The target is a hydrolase from Campylobacter.

Target sequence: MKNIIVYIHGKGGSAQEAAHFQPLFADSDVLGFDYEARTPREAKEEFVPFFEPILKSRKSVTIVANSIGAFFAMHALQGMEIKKAYFISPIVNMQILIEKVMSQARVSEDELRDMGELDTGSGEKLSWKYLCYAREHPICWTAPTHILYGKKDGLTSFETICEFANQIKATLTVMKNGEHRFHTFFR

Starting binder sequence: SKKIDFLIEAQVIDKNGKETDEKVRIEVEDDDDDDDVVTINFSTLKGADDNFVILKIKKVIDLDN

Here is the predicted structure of the unmutated complex.
Amino acid sequence: MKNIIVYIHGKGGSAQEAAHFQPLFADSDVLGFDYEARTPREAKEEFVPFFEPILKSRKSVTIVANSIGAFFAMHALQGMEIKKAYFISPIVNMQILIEKVMSQARVSEDELRDMGELDTGSGEKLSWKYLCYAREHPICWTAPTHILYGKKDGLTSFETICEFANQIKATLTVMKNGEHRFHTFFR
Amino acid sequence: SKKIDFLIEAQVIDKNGKETDEKVRIEVEDDDDDDDVVTINFSTLKGADDNFVILKIKKVIDLDN
């Protein structure tokens, strides 16, 4: 029985993107996971029922996760027996990201708590419940992990990704000209 | 000839989670044929006594002007 690779898309993506990775994993089944979760709580509710049967039926499960999909996967699947993870432009610290957006929008913690939710005018939405949840549920990820990171990523600083990669003992590959969505490829 | 892209300065953390006086400097070079790509393997970092240690990163210095 082949090992399985499960692709976990980012915001606005789909399971169809999984086909891009099949050539890289020629000896494995590659499965895309369509999910609709928009919060880490919703991700746990969707991801656990999807992955539990796979983990029971396969000897090893490897994941490939993009951006917010990596954050959701780490939250929902921590403690499960994942053989290997490949994270592409992952969101690795949602608390820091939310606090960075608050600072740039000049929104205090008291203001966000009192309002509950705020639109920043840049298309980002701040949520007090989301910030509190992120603070209360820090990521505890232990699977062997390889991170692909673009140095020009506007969402996650180089300092933040290095600190996280060190924390989880990952391998970190940095593409000096890479952006968050990898609009720039080699040649 | 080696080109150092990043310098990582870190402090060793003891088994109780407390910072020690031991410092580690990690010089990170470009990969092989492609100086647009750098790979850092945090699972292989060792302290002065050649044991795997927990590191707290203090500074990441970009040397690539």

Every structure and binding effect described here comes from a model's predictions, and none is an experimental finding.

## Round 1: S43A + D62S

We begin with S43A + D62S, and predicted binding is essentially unchanged. These mutations remove a hydroxyl from a binder loop and a negative charge from its fourth strand. The model cannot place the binder reliably with or without them, so we keep the starting design as our parent sequence.

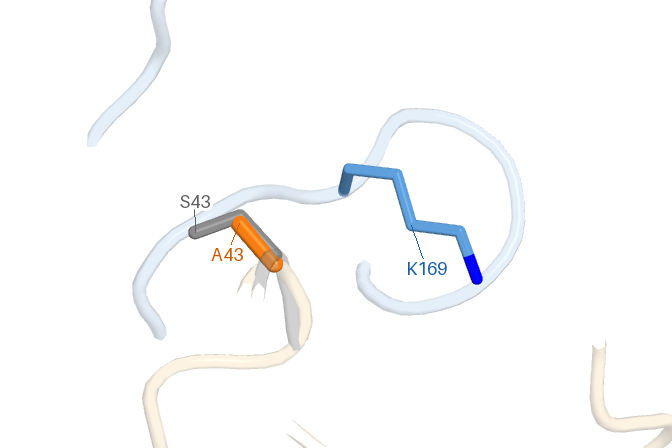
S43A near target K169, with the old side chain in gray, the new one in orange and target residues in blue. Dashes in these pictures mark polar contacts in a single prediction; the text counts only contacts that most of the models share.

## Round 2: F6Y + K56T

With F6Y + K56T, predicted affinity is lower. The first strand gains an aromatic hydroxyl, and the fourth loses a positive charge. Neither design has a trustworthy pose, so contacts cannot explain the drop, and we discard the pair.

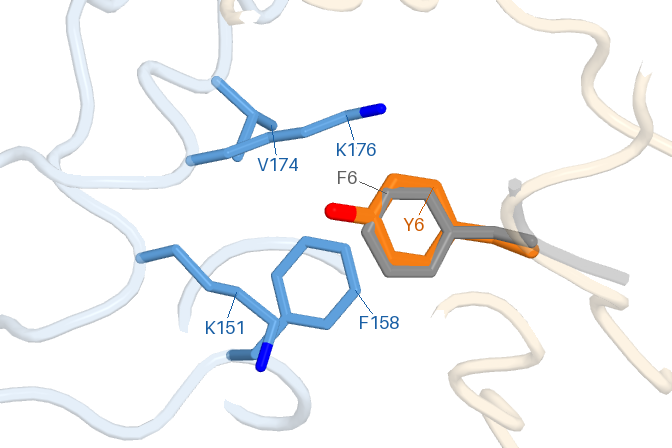
F6Y with target K151, F158, V174 and K176.

## Round 3: S43N

S43N leaves predicted binding about where it was. An amide in this loop does no more to settle the binder's placement than the serine does, and the parent sequence stays.

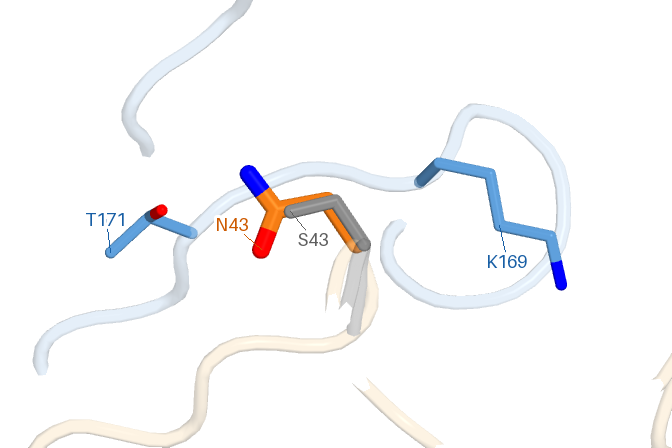
S43N with target K169 and T171.

## Round 4: V38L

V38L is predicted to diminish binding. Leucine is larger than valine and generally less inclined to form strands, which might matter here in the third strand. That is only a guess while the pose remains uncertain. We keep valine.

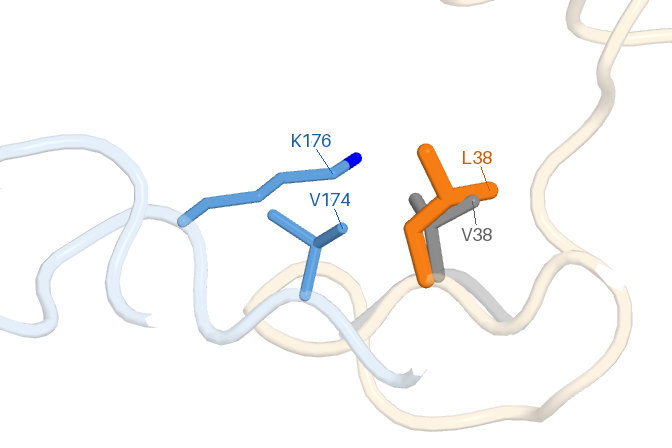
V38L with target V174 and K176.

## Round 5: D34Y + I57R

Under D34Y + I57R, the modelled interface deteriorates. A loop acid becomes aromatic, and a hydrophobic residue in the fourth strand becomes charged. We still have no dependable contacts to interpret, and neither mutation is retained.

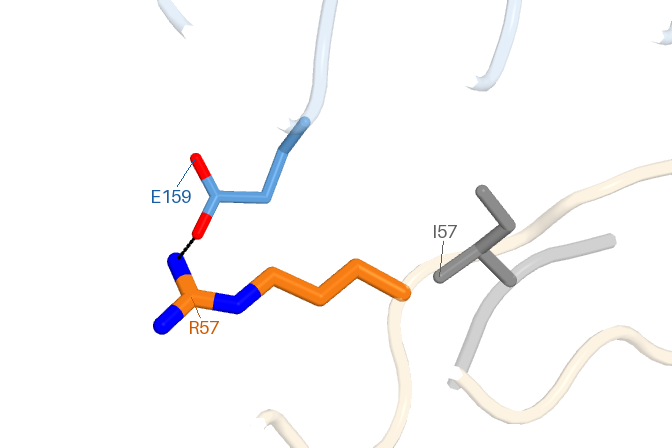
I57R near target E159, with the old binder laid onto the new pose.

## Round 6: V60I

V60I is predicted to stabilize the complex. The binder now has a credible pose, in which I60, on its fourth strand, rests against F158, E159 and C162 of a target helix. Isoleucine keeps valine's strand-friendly branching and adds a carbon, plausibly enough to reach this partly hydrophobic patch. This becomes the parent sequence.

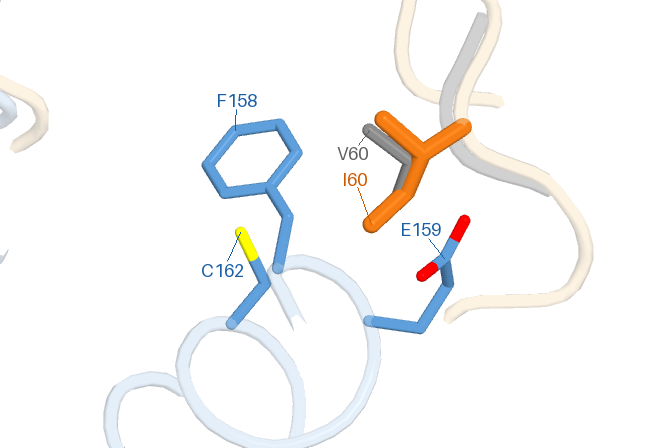
V60I with target F158, E159 and C162.

## Round 7: D5N + L55Y

Next comes D5N + L55Y, and predicted binding is reduced. In the parent sequence, binder D5 lies against target K176 and forms a salt bridge with it, while the backbone of binder L55 hydrogen-bonds to target N166. The variant's placement is uncertain again. Neutral asparagine cannot make that salt bridge, but the bulky tyrosine could also be responsible. Both are dropped.

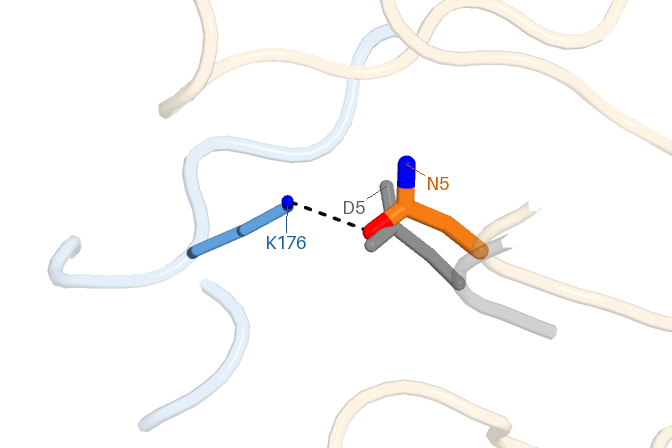
D5N with target K176.

## Round 8: V37T + L55I

The modelled interface improves with V37T + L55I. In the binder's third strand, V37 touches target M175, whereas T37 touches T173 as well, and neighboring binder V38 gains contact with target V174. In the fourth strand, I55 preserves the backbone hydrogen bond to target N166 and also packs against that residue. A closer fit at either site could explain the gain, so we carry both forward without crediting one.

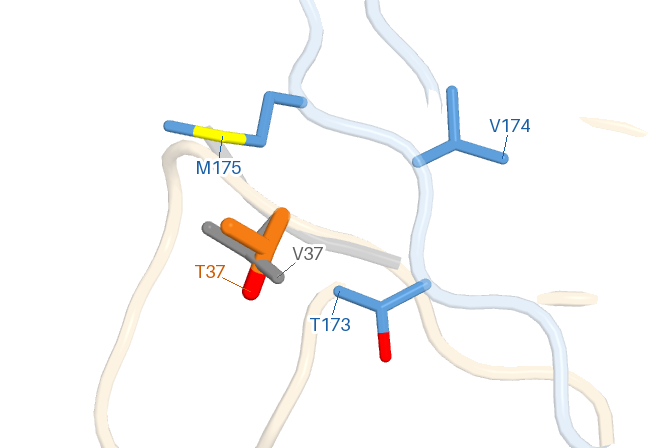
V37T with target T173, V174 and M175.

## Round 9: Q11V

Predicted affinity is higher with Q11V. Neither glutamine nor valine at this first-strand position touches the target consistently, so contacts offer no explanation. Valine's preference for strands may steady the binder's own fold. It joins the parent sequence.

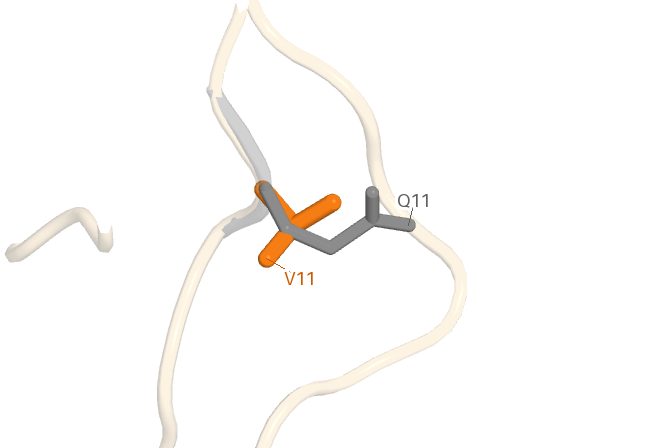
Q11V, with no target residue close enough to be drawn.

## Round 10: I40L + F42Y

I40L + F42Y is predicted to destabilize the complex severely. In the parent sequence, binder I40 and F42 pair backbone to backbone with target L172 and A170, respectively, and the F42 ring sits against target A165, N166, K169 and L172. The variant has no reliable pose. Leucine may weaken the third strand, or tyrosine's hydroxyl may be awkward to bury just beyond it. We cannot separate the two, and keep neither.

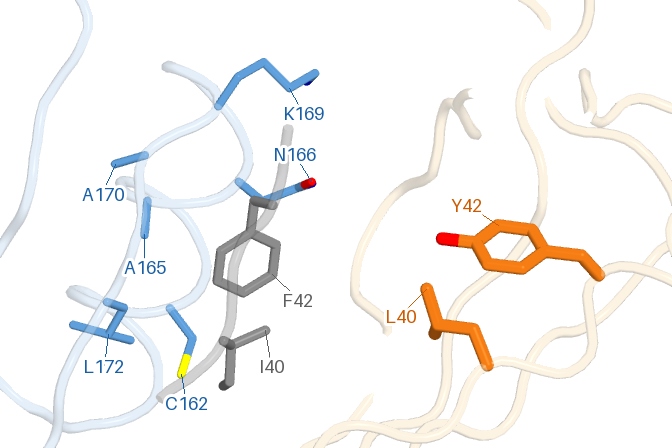
I40L + F42Y laid onto the earlier design's pose, with target C162, A165, N166, K169, A170 and L172.

## Round 11: N41T

With N41T, predicted binding is sharply reduced. Binder N41, in the third strand, only grazes target A170 and T171. T41 makes no lasting contact, and the binder adopts a different pose. Such light contacts hardly explain so large a loss, though asparagine may help align the paired strands. N41 stays.

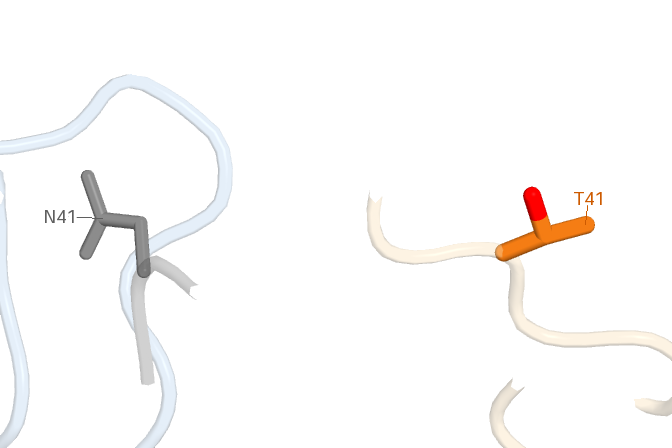
N41T, with the old binder laid onto the new pose and no target residue close enough to be drawn.

## Round 12: D64E

D64E is predicted to boost binding. Near the binder's C terminus, D64 just brushes target K176, whereas E64 forms a salt bridge with it. The extra methylene probably brings the charge within reach.

Other contacts shift too. Binder N41 gains a hydrogen bond to target T171. Target C162 exchanges contact with binder I57 for F42, and target K169 exchanges binder F42 and I54 for F52. We take E64 into the parent sequence.

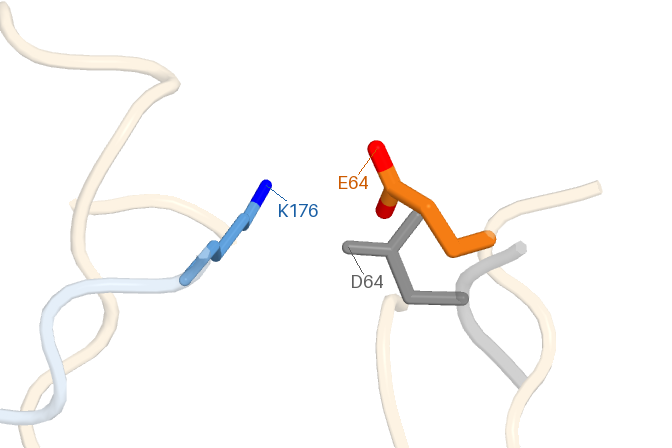
D64E with target K176.

## Round 13: D30E + S43N

For D30E + S43N, both in binder loops, predicted affinity is lower. E30 retains the salt bridge that D30 makes with target K176. N43 keeps serine's contact with target K169 and adds hydrogen bonds to target T171 and the A170 backbone. Elsewhere, however, binder K56 loses its salt bridge to target E163. That loss may outweigh the local gains, though we cannot assign it to either mutation. The parent sequence stands.

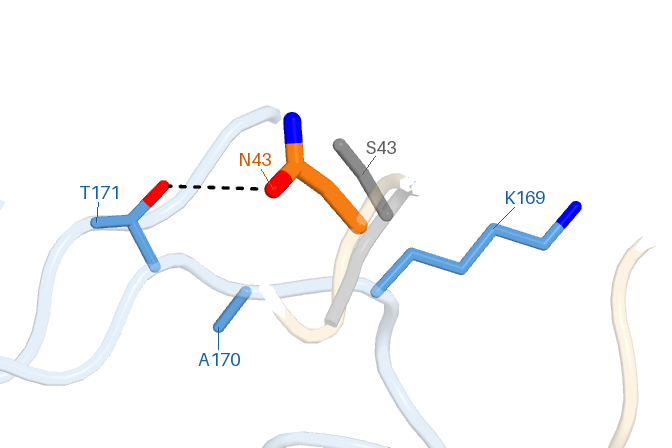
S43N with target K169, A170 and T171.

## Round 14: F42H

The modelled interface deteriorates markedly with F42H. Binder F42 nestles against target C162, A165, N166 and L172 while pairing with the A170 backbone, but with histidine the model no longer finds a dependable pose. This largely hydrophobic site appears to need a nonpolar ring, a reading that also fits the earlier tyrosine variant. We keep phenylalanine.

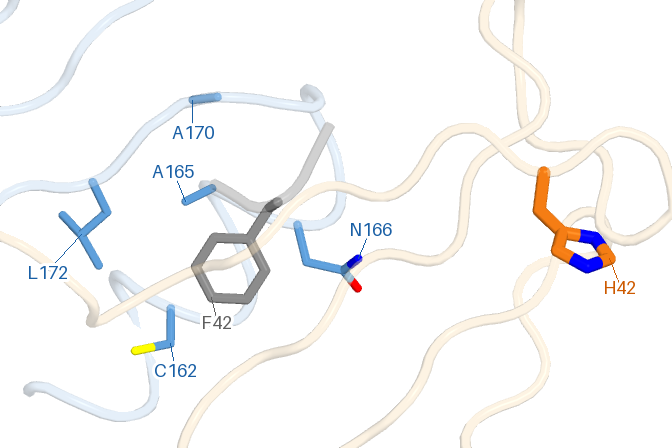
F42H laid onto the earlier design's pose, with target C162, A165, N166, A170 and L172.

## Round 15: D30L

D30L is predicted to diminish binding greatly. Binder L30 packs against target V174 and K176, but the aspartate's salt bridge to K176 is gone. That lysine also loses its packing with binder D5 and its hydrogen bond to the binder D35 backbone. Meanwhile, binder F42 trades target C162 for K169, I54 regains K169 and I57 regains C162. Hydrophobic contact seems a poor substitute for the charge that helps organize this region, and D30 stays.

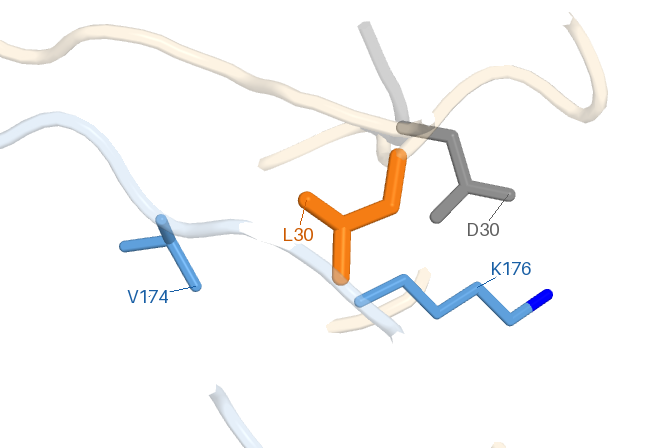
D30L with target V174 and K176, with the old binder laid onto the new pose.

## What the predictions favor

The best design is the parent sequence from round 12, carrying Q11V + V37T + L55I + V60I + D64E. Its predicted binding is greatly improved over the start, and the model is confident in its interface.

Final binder sequence: SKKIDFLIEAVVIDKNGKETDEKVRIEVEDDDDDDDTVTINFSTLKGADDNFVIIKIKKIIDLEN

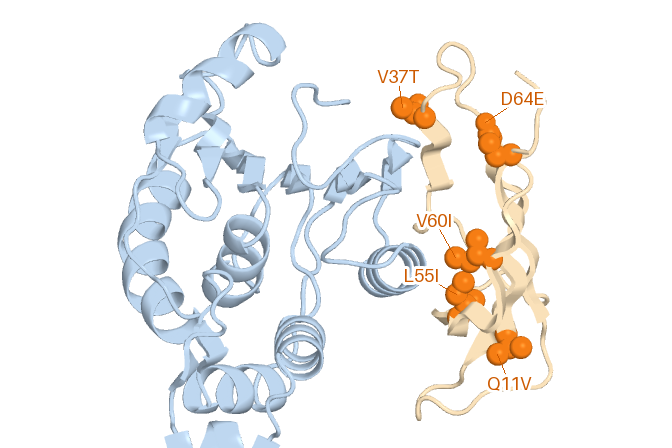
The final complex, with the target in pale blue, the binder in pale orange and side chains that differ from the start as orange spheres.

The predictions favor a binder that pairs with the target's exposed strand. Binder D36, V38, I40 and F42 form backbone hydrogen bonds with target K176, V174, L172 and A170, respectively. Branched residues suit positions 37 to 40, while polar T39 and N41 hydrogen-bond to target T173 and T171.

On the adjacent target helix, the model favors nonpolar packing: phenylalanine at binder position 42 between the helix and the strand, F6 and I60 against target F158, and isoleucines at 54, 55 and 57 along target N166, E163 and E159. Charges complete the fit, with binder K56 meeting target E163 and binder D5, D30 and the longer E64 gathering around target K176.

The predictions argue against removing the acids around that lysine, making the ring at position 42 more polar, or putting threonine at 41. They also caution against trading an existing salt bridge for new contacts elsewhere.